Mutating a nanobody against a CdiI immunity protein

The starting design is a nanobody that meets its target, a CdiI immunity protein domain-containing protein from an Acetobacteraceae bacterium, through all three CDR loops and part of the framework.

Starting design: EVQLVESGGGLVQAGGSLRLSCVASGIDVRYSFLAWYRQPPGNERDWVATIMPRLTKYADSVKGRFTVSRDNAKNTLYLQMNSLEPEDTATYYCWDPYYQIWGQGTLVTVSS

Target: MSKMSLTKLRSWEKRFPELCHFLRCYLNNMIFEELDQGETTEEITILMVQNQFRTYSKKVLEQLSELIALIKKGKIDANQFLKEIWSEKLYEYNHISTLEWFEIIEKILKENVPKRKKDPLDPDDFED

Folding the sequences together gives this model.
Amino acid sequence: MSKMSLTKLRSWEKRFPELCHFLRCYLNNMIFEELDQGETTEEITILMVQNQFRTYSKKVLEQLSELIALIKKGKIDANQFLKEIWSEKLYEYNHISTLEWFEIIEKILKENVPKRKKDPLDPDDFED
Amino acid sequence: EVQLVESGGGLVQAGGSLRLSCVASGIDVRYSFLAWYRQPPGNERDWVATIMPRLTKYADSVKGRFTVSRDNAKNTLYLQMNSLEPEDTATYYCWDPYYQIWGQGTLVTVSS
Repeated sequence: MSKMSLTKLRSWEKRFPELCHFLRCYLNNMIFEELDQGETTEEITILMVQNQFRTYSKKVLEQLSELIALIKKGKIDANQFLKEIWSEKLYEYNHISTLEWFEIIEKILKENVPKRKKDPLDPDDFED
Repeated sequence: EVQLVESGGGLVQAGGSLRLSCVASGIDVRYSFLAWYRQPPGNERDWVATIMPRLTKYADSVKGRFTVSRDNAKNTLYLQMNSLEPEDTATYYCWDPYYQIWGQGTLVTVSS
């Protein structure tokens, strides 16, 4: 692992902390097999929404929507972003662009994040 | 700097219990997507358990006997191992998929 590579990861983490975590941990080809609950981006994203803190899920959506907007404006290259956070598109989605893949994730999050119920055992989930 | 340090391994009789610790530095276990793996002598590392804030998944071989928990104040992940069997003998590692780092491991030996 090079110093240059970790420095870029750290920089993106400051801007998109929950999104980077989600992409690296949940939408990771290696981790995909161990979770044994889902095989598609849709199934994995729903797993995350159901099993992470509600506030984490909200931040992933907010950060992804911001990233998509910056990609569409030409400010960020989607493939370079993935490379710099040490992530990659799930192999099944090689037939579509990275922007299209992010838009699929955003659509799933927009459908599922607002439906999350308040969890009385989640210390960060007190506001509606 | 990101580090994981396992401890709590040792020699235990079959049917006994041990609690392993994984102390994390440079990562926040509150969001924890962390895993326990084990490497039996002369074998590959096997997945044991993965913890998320609201879901813990276990390998079938340990389900019902092992429990993962966390202490956010101490930034520590625990593996409580009950009803230990000789086949549980292994070096146990915690693993962070985000930074792709392993701890140094802690040896558990279960005697019959």

Nothing here is measured: all structures and binding effects are computed. Numbering is sequential along each chain, not an antibody scheme.

CDR1 lies against target Cys25, Tyr26, Phe53 and Tyr56, CDR2 around target Asn51, and CDR3 along the helices bearing target Glu13 and Arg24. Each mutant of the binder is compared with the working design, the best so far.

1. What does p.Arg54Asn/p.Lys57Ser do in CDR2? Prediction: computed binding goes down. Arg54 normally forms a salt bridge with target Asp119, and Lys57 hydrogen-bonds to the backbone of target Leu35. The shorter, neutral replacements may lose both links, but the mutant has no reliable placement to inspect.

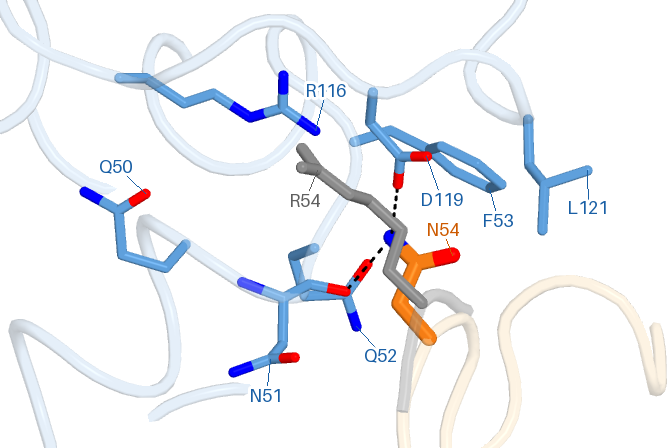
The p.Arg54Asn site with target Asn51, Arg116 and Asp119, showing the old side chain in gray, the new in orange and target residues in blue. Here and below, any dashes link polar atoms that lie close in one sampled model; the discussion ignores those that don't recur across predictions.

2. How does p.Tyr98Glu fare in CDR3? Prediction: it is damaging. Tyr98 hydrogen-bonds to target Glu13 and rests against target Cys20, His21, Arg24 and Cys25. Losing the ring and bringing two acids together could be costly, though the mutant's position is too uncertain to tell.

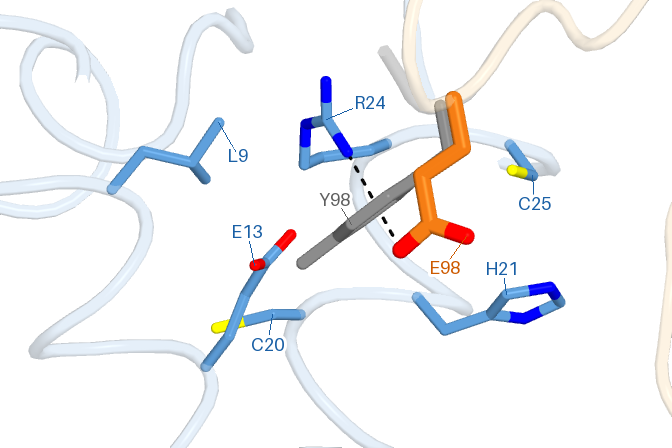
The p.Tyr98Glu site with target Glu13, His21, Arg24 and Cys25.

3. What follows from p.Leu55Phe in CDR2? Prediction: computed binding holds steady. The ring touches target Asn51 just as leucine does, so the extra bulk finds no new partner. Leu55 stays.

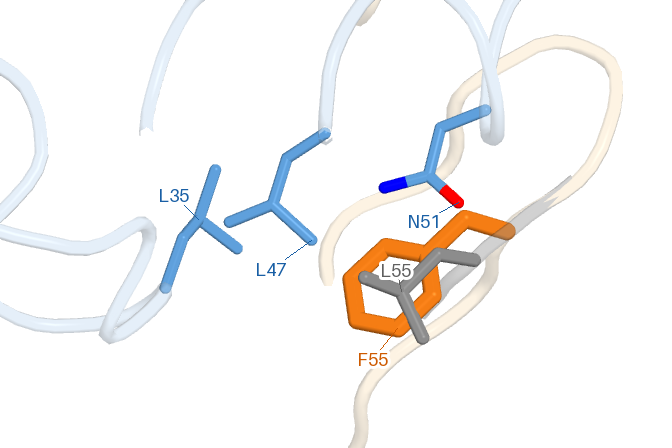
The p.Leu55Phe site with target Leu35, Leu47 and Asn51.

4. What about p.Lys57Arg/p.Tyr99Lys? Prediction: the pair is tolerated. Arg57 trades the contacts with target Leu35 for a salt bridge to target Glu39. Lys99 gives up tyrosine's packing and hydrogen bonds to target Arg10 and Glu13, and sits near that arginine's like charge. Gains and losses may cancel, and neither mutation is kept.

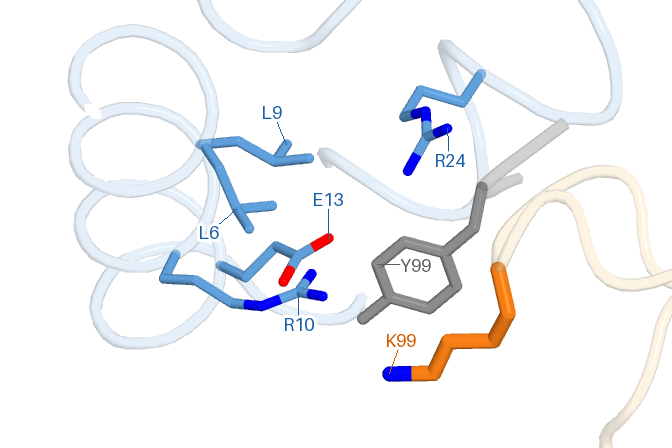
The p.Tyr99Lys site with target Leu6, Leu9, Arg10 and Glu13.

5. What happens with p.Phe33Pro in CDR1? Prediction: it is advantageous. Proline keeps target Cys25 and Tyr26, leaves target Ile31 and Leu35, and reaches target His21, to which binder Ser32 now hydrogen-bonds. A compact, rigid residue may let the loop settle more closely. Pro33 enters the working design.

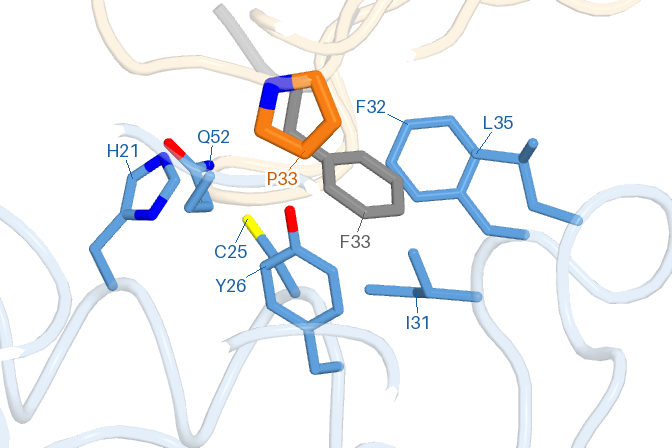
The p.Phe33Pro site with target His21, Cys25, Tyr26 and Leu35.

6. With Pro33 in place, what does p.Tyr98Glu do? Prediction: it is tolerated. Glutamate loses the hydrogen bond to target Glu13, but still lies against target His21, Arg24 and Cys25, and forms a salt bridge with that arginine. Comparison with mutant 2 suggests that the effect depends on the surrounding binder. Tyr98 stays for now.

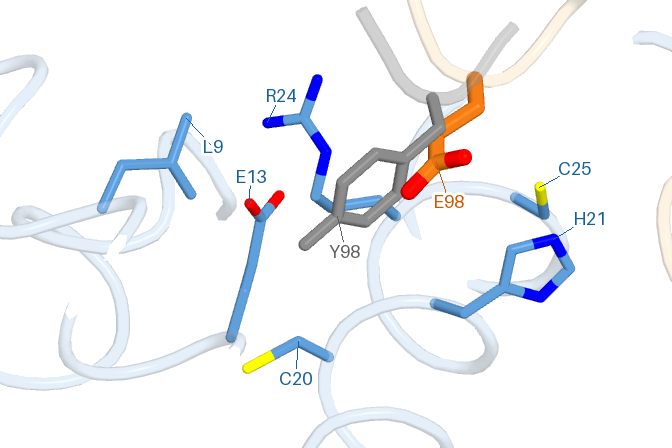
The p.Tyr98Glu site with target Glu13, His21, Arg24 and Cys25.

7. How does CDR1 respond to p.Tyr31Lys? Prediction: computed binding is essentially unchanged. Lysine loses target Tyr56 but retains target Phe53 and the backbone hydrogen bond to target Gln52. The aromatic ring appears dispensable, though the mutation is not adopted.

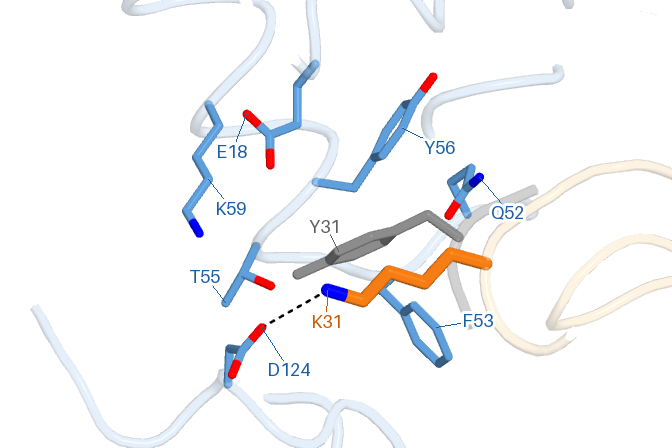
The p.Tyr31Lys site with target Gln52, Phe53 and Tyr56.

8. What comes of p.Ser32Thr/p.Tyr98Glu? Prediction: computed binding goes up. Thr32 preserves the hydrogen bond to target His21, and Glu98 lies against target His21, Arg24 and Cys25. Nearby, binder Tyr99 gains target Arg24 and Trp86. Since Glu98 alone is neutral in this background, threonine probably contributes, by itself or through the pairing, perhaps because its branch steadies the loop. Both are carried forward.

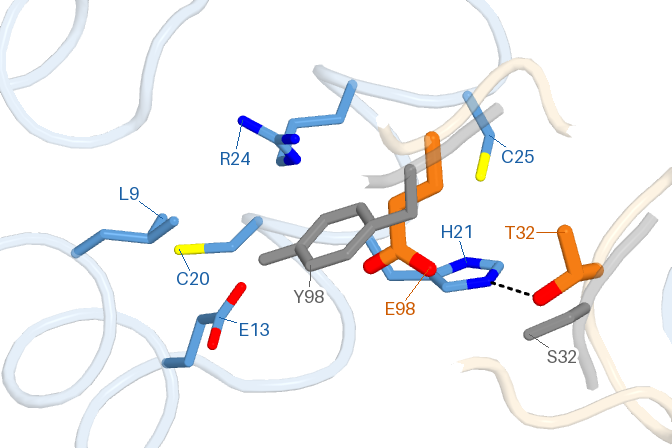
The p.Ser32Thr/p.Tyr98Glu sites with target Glu13, His21, Arg24 and Cys25.

9. Where does p.Arg54Asn/p.Glu98Tyr lead? Prediction: the combination is damaging. Tyr98 recovers its hydrogen bond to target Glu13, while binder Tyr99 loses target Arg10, Arg24 and Trp86. Asn54 keeps the backbone pairing with target Asn51 but not the salt bridge to target Asp119. Either mutation could be responsible.

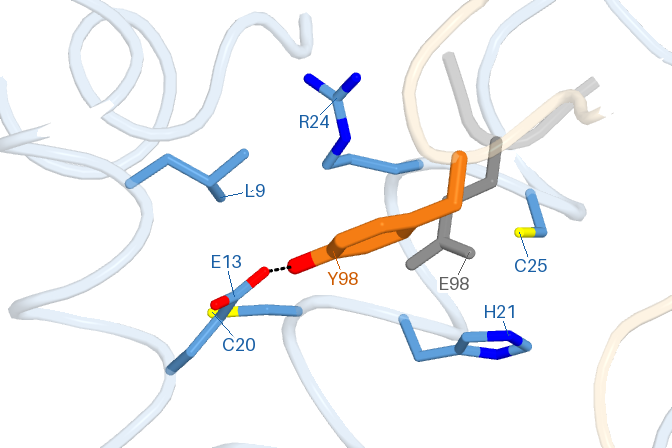
The p.Glu98Tyr site with target Leu9, Glu13, His21 and Arg24.

10. What is the effect of p.Met52Glu/p.Arg54Gln in CDR2? Prediction: computed binding goes down sharply. Met52 ordinarily nestles against target Tyr26, Leu47 and Asn51, a largely nonpolar setting that may resist a charge, and glutamine cannot form a salt bridge with target Asp119. Both explanations are tentative, as the modelled complex is unreliable.

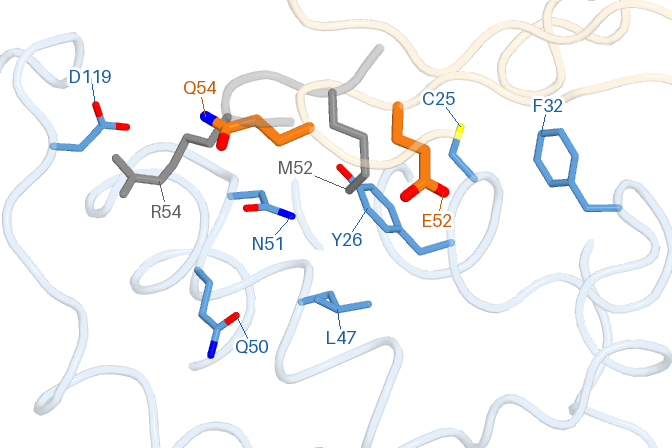
The p.Met52Glu/p.Arg54Gln sites with target Tyr26, Leu47, Asn51 and Asp119.

11. How does p.Tyr31Ile fare? Prediction: the mutation is advantageous. Isoleucine gives up a hydrogen bond to target Asp124, keeps target Gln52, Phe53 and Tyr56, and adds target His21. A branched hydrocarbon seems to fit among these rings better than tyrosine does. The working design takes Ile31.

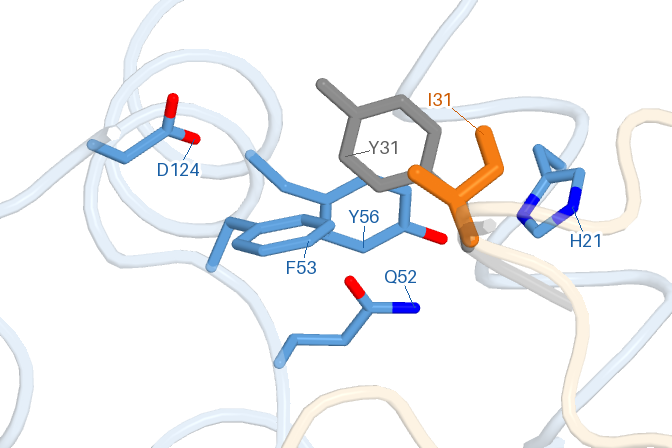
The p.Tyr31Ile site with target His21, Phe53, Tyr56 and Asp124.

12. What does p.Arg54Ile do? Prediction: it is severely damaging, and no convincing binding arrangement emerges. Arginine pairs backbones with target Asn51 and reaches target Asp119, despite the like charge of target Arg116 nearby. Every mutant replacing it falls behind, and this single mutation suggests that its length and charge matter.

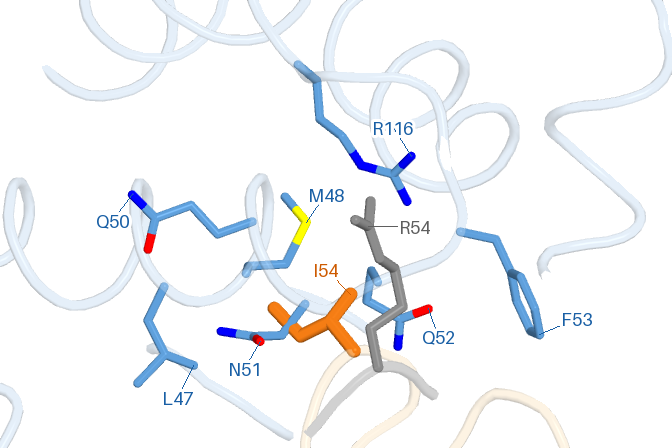
The p.Arg54Ile mutant laid onto the earlier design's pose, with target Asn51, Gln52, Phe53 and Arg116.

13. What follows from p.Ile31Lys/p.Gln100Tyr? Prediction: computed binding goes down steeply. Lys31 loses target His21 and Tyr56, while Tyr100 in CDR3 exchanges packing against target Met30 for a hydrogen bond to target Asn28. Binder Tyr99 also leaves target Trp86. Lysine plausibly undoes isoleucine's advantage, but the two mutations' shares cannot be separated.

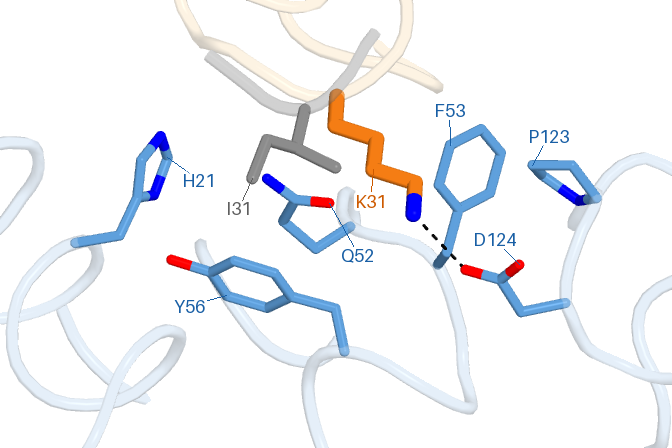
The p.Ile31Lys site with target His21, Gln52, Phe53 and Tyr56.

14. How does CDR2 take p.Pro53Tyr? Prediction: the mutation is highly damaging. Tyrosine keeps target Gln52 and gains target Tyr26 and Asn51, but leaves target Phe53. Binder Trp47, Thr50 and Met52 each lose a contact as others form elsewhere, suggesting that the bulky ring, or the loss of proline's rigidity, shifts the fit.

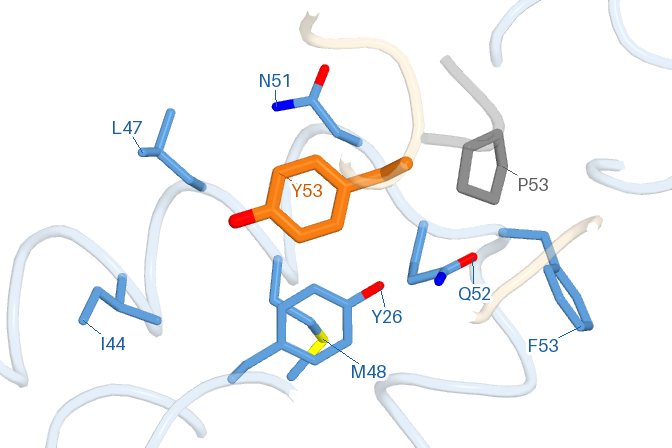
The p.Pro53Tyr site with target Tyr26, Asn51, Gln52 and Phe53.

15. What about p.Leu55Lys/p.Glu98Asp? Prediction: computed binding hardly moves. Lys55 still touches target Asn51. The shorter Asp98 lets go of target His21 but keeps the salt bridge that Glu98 now makes with target Arg24, and avoids target Glu13. Both positions appear accommodating, and the working design stands.

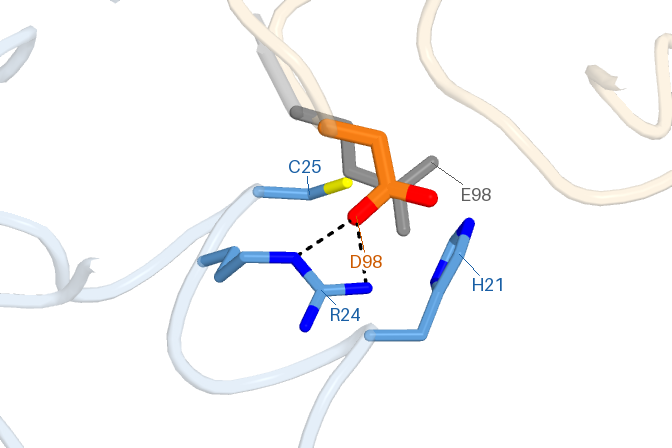
The p.Glu98Asp site with target His21, Arg24 and Cys25.

16. What happens with p.Met52Ile? Prediction: it is tolerated. Isoleucine keeps target Asn51 and loses target Tyr26, while binder Lys57 gains a hydrogen bond to the backbone of target Glu34. Another hydrophobic side chain seems to serve about as well, and Met52 stays.

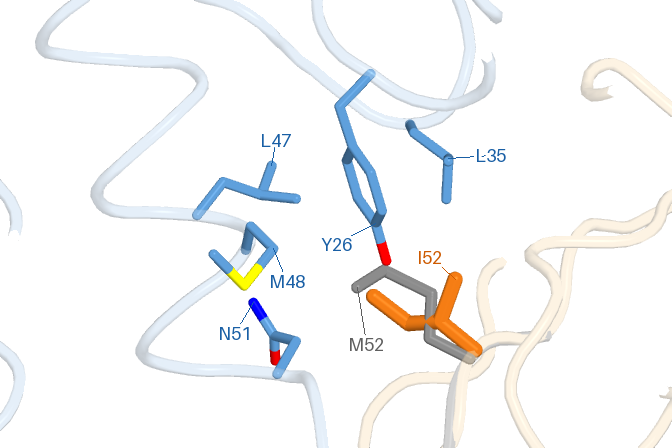
The p.Met52Ile site with target Tyr26, Leu47 and Asn51.

The best design overall is mutant 11, carrying p.Tyr31Ile/p.Ser32Thr/p.Phe33Pro/p.Tyr98Glu. Its computed binding is far above that of the start, and its interface is modelled with confidence.

Final design: EVQLVESGGGLVQAGGSLRLSCVASGIDVRITPLAWYRQPPGNERDWVATIMPRLTKYADSVKGRFTVSRDNAKNTLYLQMNSLEPEDTATYYCWDPEYQIWGQGTLVTVSS

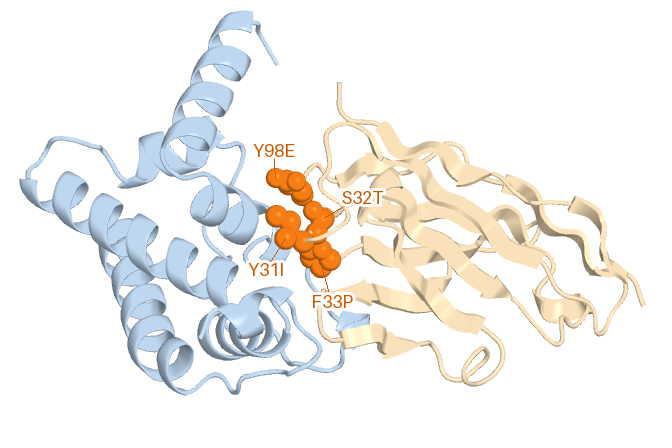
The final complex, with the target in pale blue, the binder in pale orange and side chains that differ from the start as orange spheres.

What does this target want? In CDR1, the predictions favor a branched hydrophobic residue at 31 among target His21, Phe53 and Tyr56, threonine at 32 hydrogen-bonding to target His21, and proline at 33 against target Cys25 and Tyr26. In CDR2, they favor methionine or isoleucine at 52, Pro53 beside target Phe53, and Arg54 reaching target Asp119. Binder position 55 is permissive, and an acid at 98 can pair with target Arg24 once Pro33 is present. The predictions argue against tyrosine at 53 and against replacing Arg54 with a neutral residue. They also caution against Glu52, and against Lys31 with Tyr100, though that evidence comes from double mutants.